The nanobody in this run covered a surface of mostly strands, with their adjoining loops, on a DUF2283 domain-containing protein from the DPANN group. Every structure and every change in binding here came from a computer model's judgment of the interface, with nothing measured at the bench.

Target sequence: MASSVLSSKSDNFLYDGRADTLYISRKKSGEKVAGSIEIANILIDITSEGRIVGIEINEVSEFLKNLNIDTNILNGIETASFSVFPKRNGVLYFFIEIKNPELHRKIPLPVITPENFNRQSSA

Starting nanobody: QVQLVESGGGLVRTGGSLRLSCAASGSTFSLGNVKWYRQAPGLQREWIATIAESGRAKYASSVEGRFTGSRENEETVYLYLNNLEPEDTAVYYCEVLDLTTIKRYWGQGTQVTVSS

Here is the predicted structure of the unmutated complex.
Amino acid sequence: MASSVLSSKSDNFLYDGRADTLYISRKKSGEKVAGSIEIANILIDITSEGRIVGIEINEVSEFLKNLNIDTNILNGIETASFSVFPKRNGVLYFFIEIKNPELHRKIPLPVITPENFNRQSSA
Amino acid sequence: QVQLVESGGGLVRTGGSLRLSCAASGSTFSLGNVKWYRQAPGLQREWIATIAESGRAKYASSVEGRFTGSRENEETVYLYLNNLEPEDTAVYYCEVLDLTTIKRYWGQGTQVTVSS
């Protein structure tokens, strides 16, 4: 409820067990998604301002299994967030972080994009 | 409250085509990710497609290649059902996920019946 929302390190998130899809979003009211990067089972949403605001991981149970991560982490998620890091080779790397009462993992995504992508999109 | 309305269902013969639509009404609500589900009598709802806010689409293997989703505008999404088979007979539902609030909305469903 309020405490989970007030965990300032968490993005908005939803695990849809029917579709086996994890959504993590920091999209603000009034923003519009203008483009997406789709690689395999992962979609990354980008606004017209060039802001990365959402990540959708389809078939997330299989994704986690392929990384030898206990899929029970998807049960009762307390917080979820994503992070974008520049690397010295001029690209951006993406991570998600998921925590439930028993498990806490920071999980790299197999998505790499040129660092200048965001600056060119927002410009 | 946001209201979703599915439409475009009907009776078609095997091999036929239909276009379903999902439309939202409400104050300034724009559709976020739109998911399509179907439910045949006596079965659980089955996810079949996701049309993202950006317009990109992904499909369940059972319908891939036959169903195509598209975003008409901020308030309307279509699902084109082609090469329909009797096994596609179901009530089709759209679900909208508001990415800002992570809140789900469901429609009332539209019946698709595929005859032999």
């Amino acid at each position: 409820m309020a405490s989970s929302v007030l965990s300032s390190k968490s993005d908005n998130f939803l695990y849809d067990g029917r579709a086996d899809t994890l959504y993590i979003s920091r999209k603000k009211s009034g923003e519009k998604v203008a483009g997406s990067i789709e690689i395999a089972n992962i979609l990354i949403d980008i606004t017209s301002e060039g802001r990365i605001v959402g990540i959708e991981i389809n078939e997330v149970s299989e994704f986690l299994k392929n990384l030898n991560i206990d899929t029970n982490i998807l049960n009762g998620i307390e917080t979820a967030s994503f992070s974008v890091f520049p690397k010295r080779n001029g690209v951006l790397y993406f991570f998600i972080e998921i925590k439930n009462p028993e498990l806490h993992r920071k999980i790299p995504l197999p998505v790499i994009t040129p660092e200048n992508f965001n600056r060119q999109s927002s410009a | 409250q946001v209201q979703l309305v599915e439409s475009g269902g009907g009776l078609v013969r095997t091999g036929g085509s239909l276009r379903l639509s999902c439309a939202a009404s409400g104050s300034t609500f724009s559709l976020g990710n739109v998911k399509w589900y179907r439910q045949a009598p006596g079965l659980q709802r089955e996810w079949i497609a996701t049309i993202a806010e950006s317009g990109r689409a992904k499909y369940a293997s059972s319908v891939e290649g036959r169903f195509t989703g598209s975003r008409e505008n901020e308030e309307t999404v279509y699902l084109y059902l082609n090469n329909l088979e009797p096994e596609d007979t179901a009530v089709y539902y759209c679900e909208v996920l508001d990415l800002t609030t992570i809140k789900r909305y469901w429609g009332q469903g539209t019946q698709v019946t595929v005859s032999s």

Numbering runs sequentially along each chain, without an antibody scheme. At the start, the binder's CDR3 lay against target N12, F13, L14 and Y23, CDR1 met Y23 and E56, and CDR2 reached K27, V33, S36, L43 and N58. Framework residues rested on target R18 and A19.

## Trial 1

With the swaps E53→D and R104→D, predicted affinity fell, and the complex could not be modelled reliably. Binder E53 had formed a salt bridge with target K27, and R104 with target D16. Shortening the first may have weakened its pairing, while reversing the second could have set acid against acid.

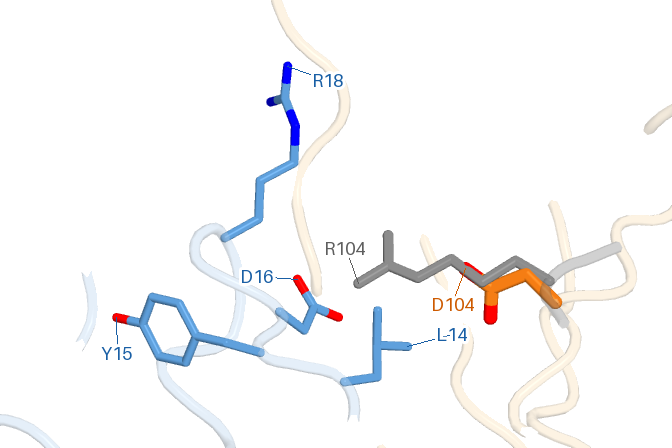
R104→D beside target L14, D16 and R18, with the old side chain gray, the new one orange and target residues blue. In every panel, a dashed line is a polar contact in that particular model; only those that persist from model to model count as bonds in the text.

## Trial 2

S54→Y with T100→Y gave a poorer predicted binder. Binder S54 had hydrogen-bonded to target S36, and T100 had sat against target N12 and S29. No dependable pose emerged, perhaps because one or both rings crowded sites that had held small side chains.

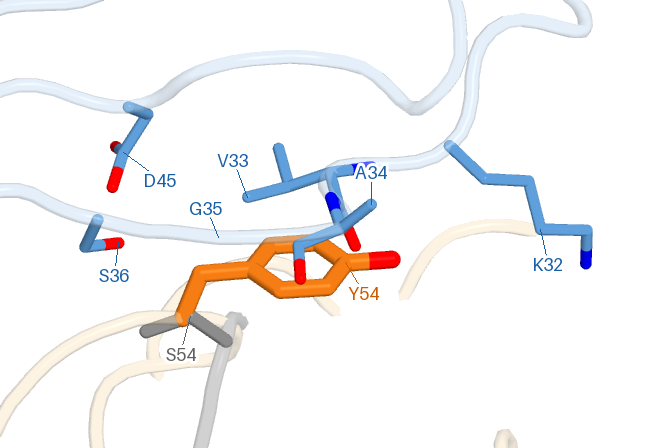
S54→Y, laid onto the earlier design's pose, near target V33, G35 and S36.

## Trial 3

The lone swap N33→D underperformed in silico, leaving the binder's placement uncertain. Binder N33 had leaned on target Y23 and hydrogen-bonded to E56. Aspartate is similar in shape but negatively charged, so repulsion from E56 was a likely cause.

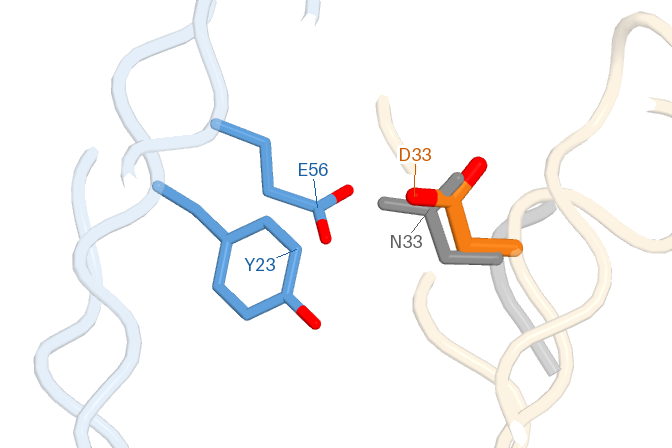
N33→D with target Y23 and E56.

## Trial 4

With N33→R, computed binding went up, and this became the running best. Arginine gave up the Y23 contact but replaced the hydrogen bond to target E56 with salt bridges to both E56 and D45. Together with the aspartate result, this suggested an acidic patch that suited a long, positive side chain.

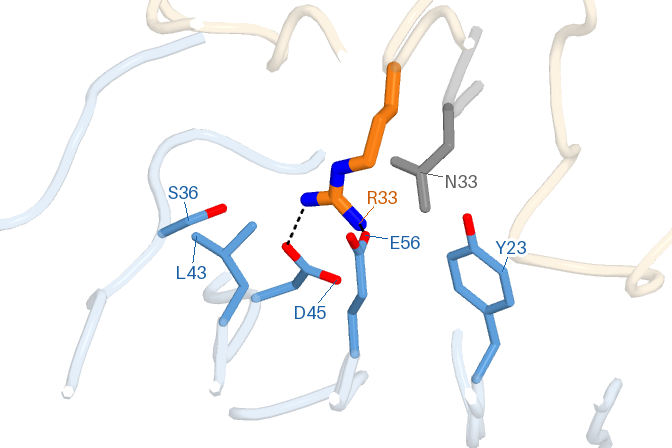
N33→R among target Y23, D45 and E56.

## Trial 5

Combining T50→H, E53→R and T100→Y lowered predicted affinity. Binder T50 had only grazed target E56, E53 had sat near the like-charged D45, and T100 had hydrogen-bonded to N12 and K27. Reversing the charge at 53 might have eased repulsion, but all three replacements added bulk, and without a trustworthy pose none could be singled out.

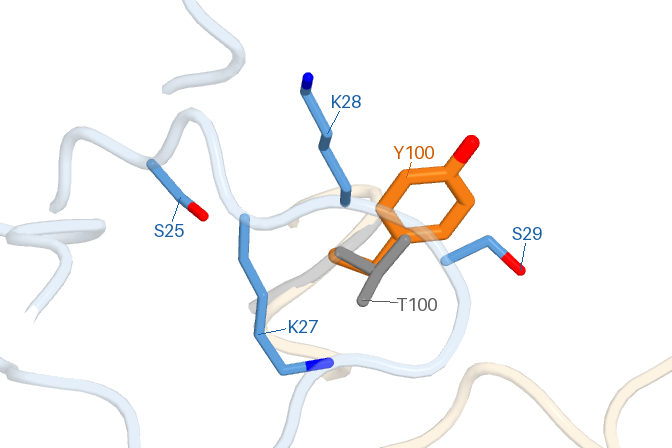
T100→Y near target S25, K27, K28 and S29.

## Trial 6

L99→S made a far better predicted binder and was carried forward. Leucine had pressed against target S25 and K27. Serine kept the backbone hydrogen bond to S25 and added a hydrogen bond to target Y23. Elsewhere, binder R33 settled against Y23, and K35 took over from R104 as the partner of target D16. A small hydroxyl probably suited this polar spot and let its neighbours reseat.

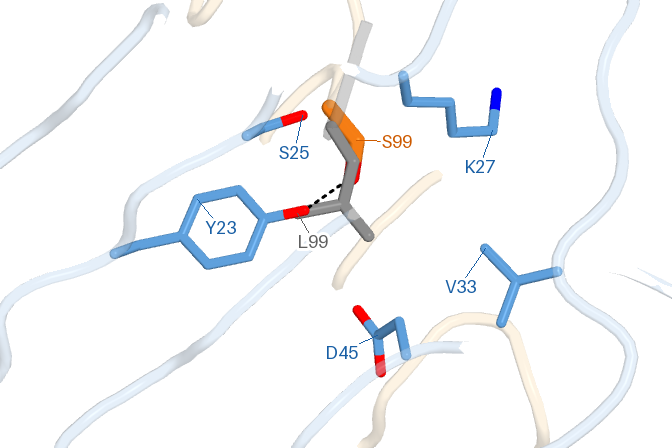
L99→S beside target Y23, S25 and K27.

## Trial 7

Computed binding dropped sharply with R33→L, E53→S and S54→N, and no convincing pose was found. Leucine could not replace binder R33's salt bridges to target D45 and E56. That was a plausible cause, though the other swaps may also have disturbed contacts with target V33, G35 and S36.

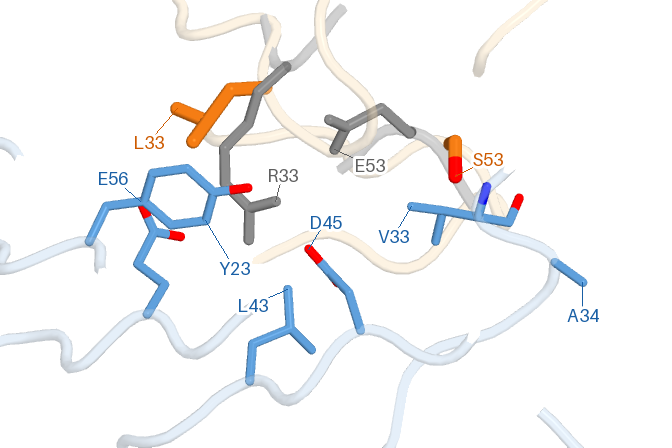
R33→L and E53→S, laid onto the earlier design's pose, near target V33, D45 and E56.

## Trial 8

R56→F, K58→R and L97→V together outperformed the running best in silico, and all were kept. Binder position 56 traded a salt bridge to target E38 and a hydrogen bond to the S36 backbone for a ring lying against E38, L43 and S121. R58 preserved lysine's salt bridge to E38 and reached target N58, while V97 retained leucine's contacts with target L14 and Y23. Nonpolar packing around L43 may have helped, but no swap was isolated.

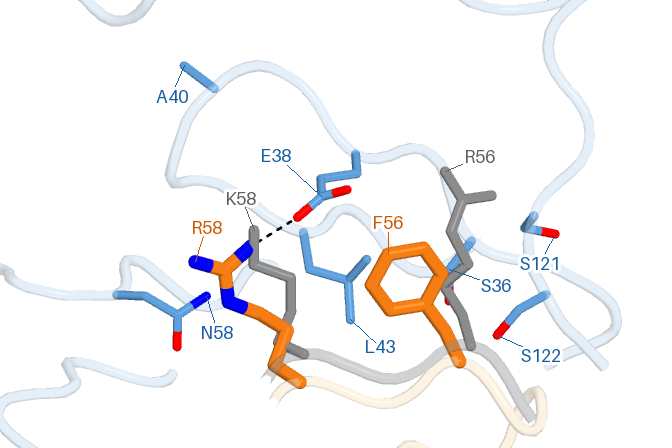
R56→F and K58→R among target E38, L43, N58 and S121.

## Trial 9

Pairing R33→S with A57→E produced a much poorer predicted binder with no settled pose. Binder A57 had merely brushed target S122, whereas R33 had engaged target Y23, D45 and E56. Losing the arginine seemed the likelier cause, although the added acid could have contributed.

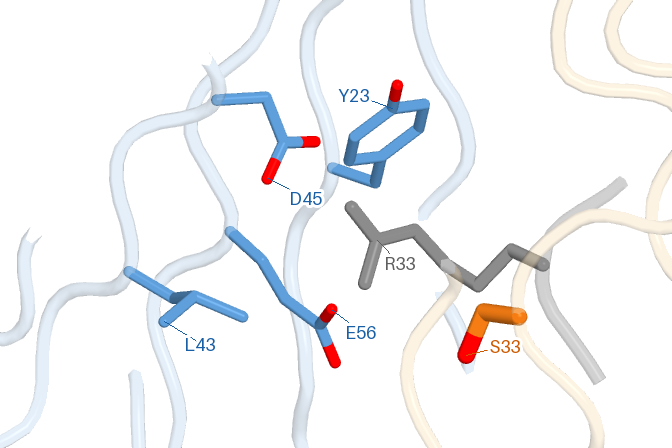
R33→S with target Y23, D45 and E56.

## Trial 10

Predicted affinity fell steeply with E53→I, S54→H and R58→H. Binder I53 still touched target V33, but H54 exchanged the hydrogen bond to target S36 for one to the A34 backbone. H58 lost the salt bridge to target E38 and made only glancing contacts, and binder S99 lost its hydrogen bond to target Y23. These losses may have outweighed any relief from removing an acid near D45.

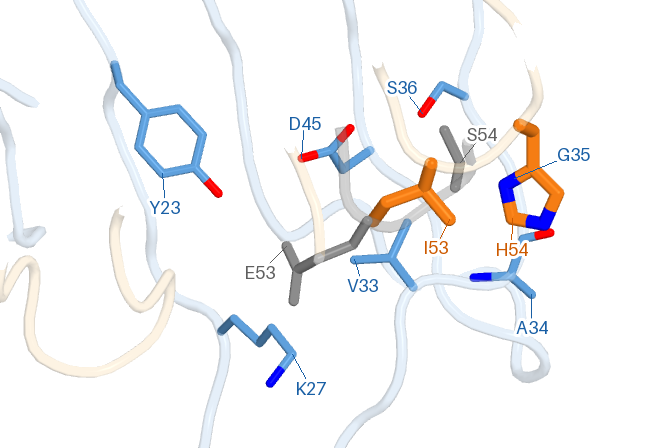
S54→H and E53→I near target V33, A34, G35 and S36.

## Trial 11

F56→V left computed binding about level, so phenylalanine stayed. Valine still met target E38 and L43, touching S36 in place of S121. The aromatic ring appeared dispensable.

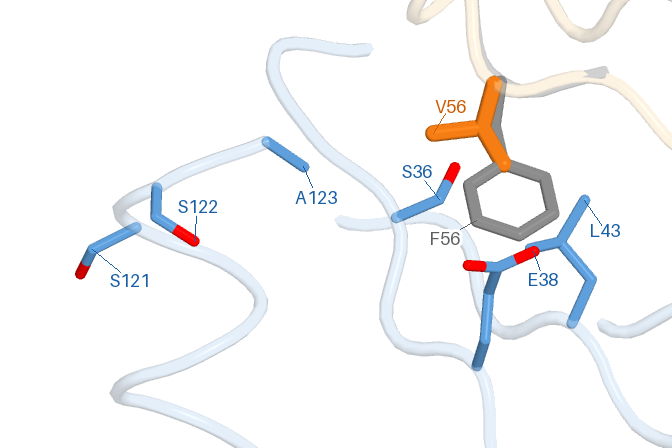
F56→V beside target S36, E38, L43 and S121.

## Trial 12

Predicted affinity rose with F29→I and L31→D, giving a new running best. Neither original binder residue had touched the target consistently, and I29 did not either. D31, however, formed salt bridges with target K27 and K32. Matching those loop lysines with an acid was the natural explanation, though an indirect effect of I29 on CDR1's shape could not be excluded.

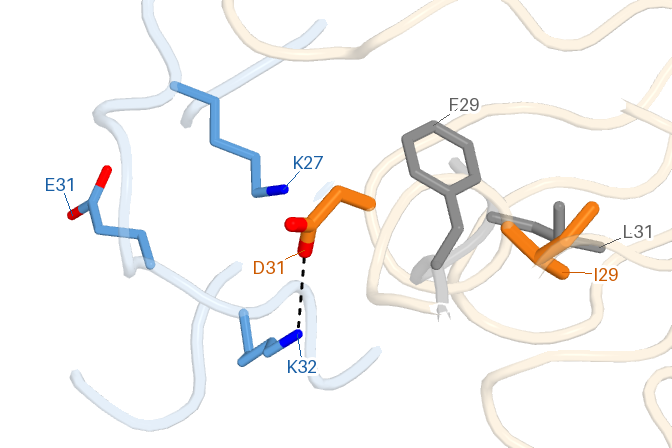
L31→D and F29→I, with the old binder laid onto the new pose, near target K27, E31 and K32.

## Trial 13

The F56→M variant performed much like the running best in silico and was not adopted. Like valine, methionine lay against target S36, E38 and L43, suggesting that this site accepted nonpolar side chains of varied shape.

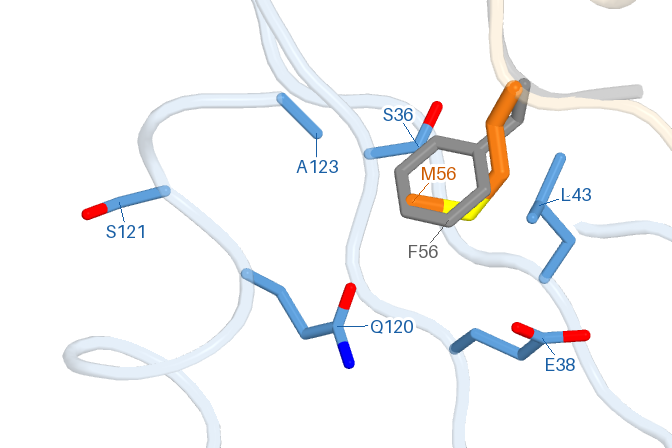
F56→M with target S36, E38 and L43.

## Trial 14

R58→Q alone sent computed binding far down. Binder R58 had by now been resting against target N58 and hydrogen-bonding to it. Glutamine hydrogen-bonded to both N58 and E38 and touched L43, so local contacts did not explain the fall. Removing a positive charge near E38 may have mattered, as may a wider shift in which binder D31 lost its salt bridge to target K27.

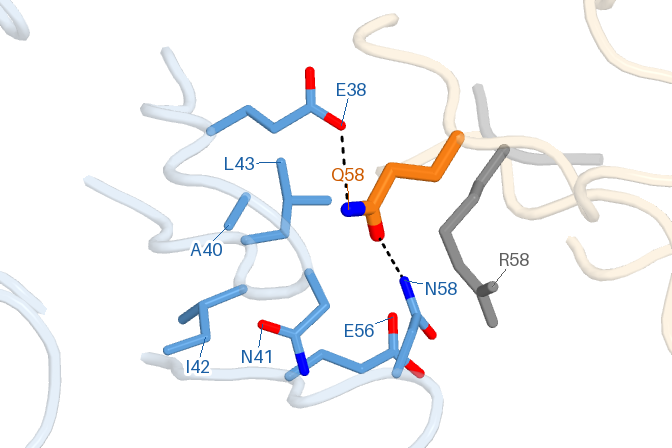
R58→Q among target E38, L43 and N58.

## Trial 15

Predicted affinity was essentially unchanged by T100→S, and threonine remained. Serine kept the backbone hydrogen bond to target N12. It lost threonine's packing against target K27 and K28 but hydrogen-bonded to the backbone from K27 through S29, apparently an even exchange.

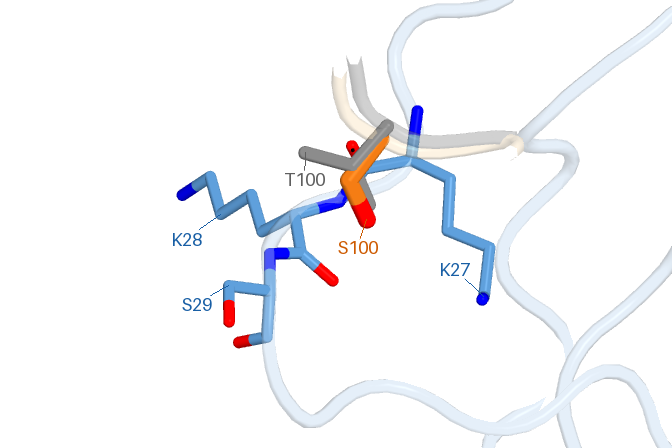
T100→S beside target K27, K28 and S29.

## Trial 16

V97→R underperformed badly in silico. Binder V97 had nestled against target L14, whereas arginine lay along Y23 and formed a salt bridge with E56. Meanwhile binder R33 lost its contact with Y23, K35 turned from target D16 to E56, and D31 parted from K27. The new charge probably competed for a patch that R33 already served, at the cost of a nonpolar contact.

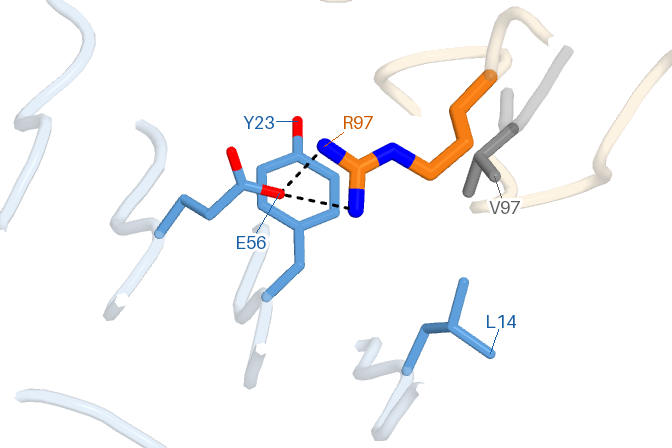
V97→R with target L14, Y23 and E56.

## What this target wants

The overall best came from trial 12 and carried F29→I, L31→D, N33→R, R56→F, K58→R, L97→V and L99→S. It was a far better predicted binder than the start, with a confidently modelled interface.

Final nanobody: QVQLVESGGGLVRTGGSLRLSCAASGSTISDGRVKWYRQAPGLQREWIATIAESGFARYASSVEGRFTGSRENEETVYLYLNNLEPEDTAVYYCEVVDSTTIKRYWGQGTQVTVSS

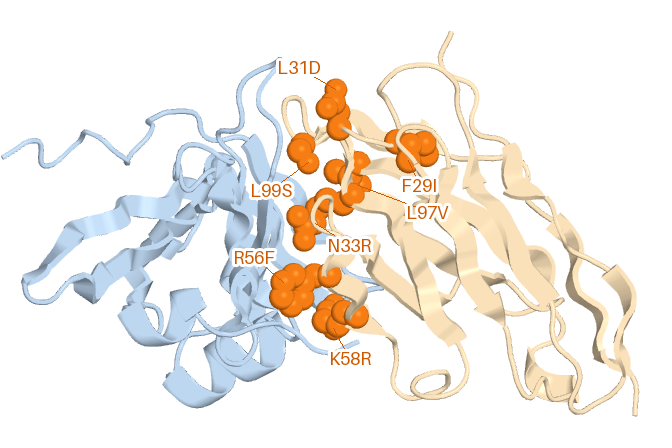
The whole final complex, with the target pale blue, the binder pale orange and side chains that differ from the start as orange spheres.

The predictions most clearly favored arginine at binder position 33, facing target D45 and E56, and a small serine at 99, hydrogen-bonded to target Y23. They also favored arginine over glutamine at 58 and, less certainly, an acid at 31 for target K27 and K32. Position 97 suited a modest nonpolar side chain against target L14, which binder I102 and R104 also covered. Phenylalanine, valine and methionine served about equally at 56, as did threonine and serine at 100.

The predictions argued against an acid at 33, against removing arginine from 33 or 58, and against adding one at 97. Large rings at 54 or 100 and replacements for E53 appeared only in poorer predicted binders, though always alongside other swaps. Overall, the models favored charges matched to their target neighbours, and a new salt bridge was a poor bargain when established contacts were lost with it.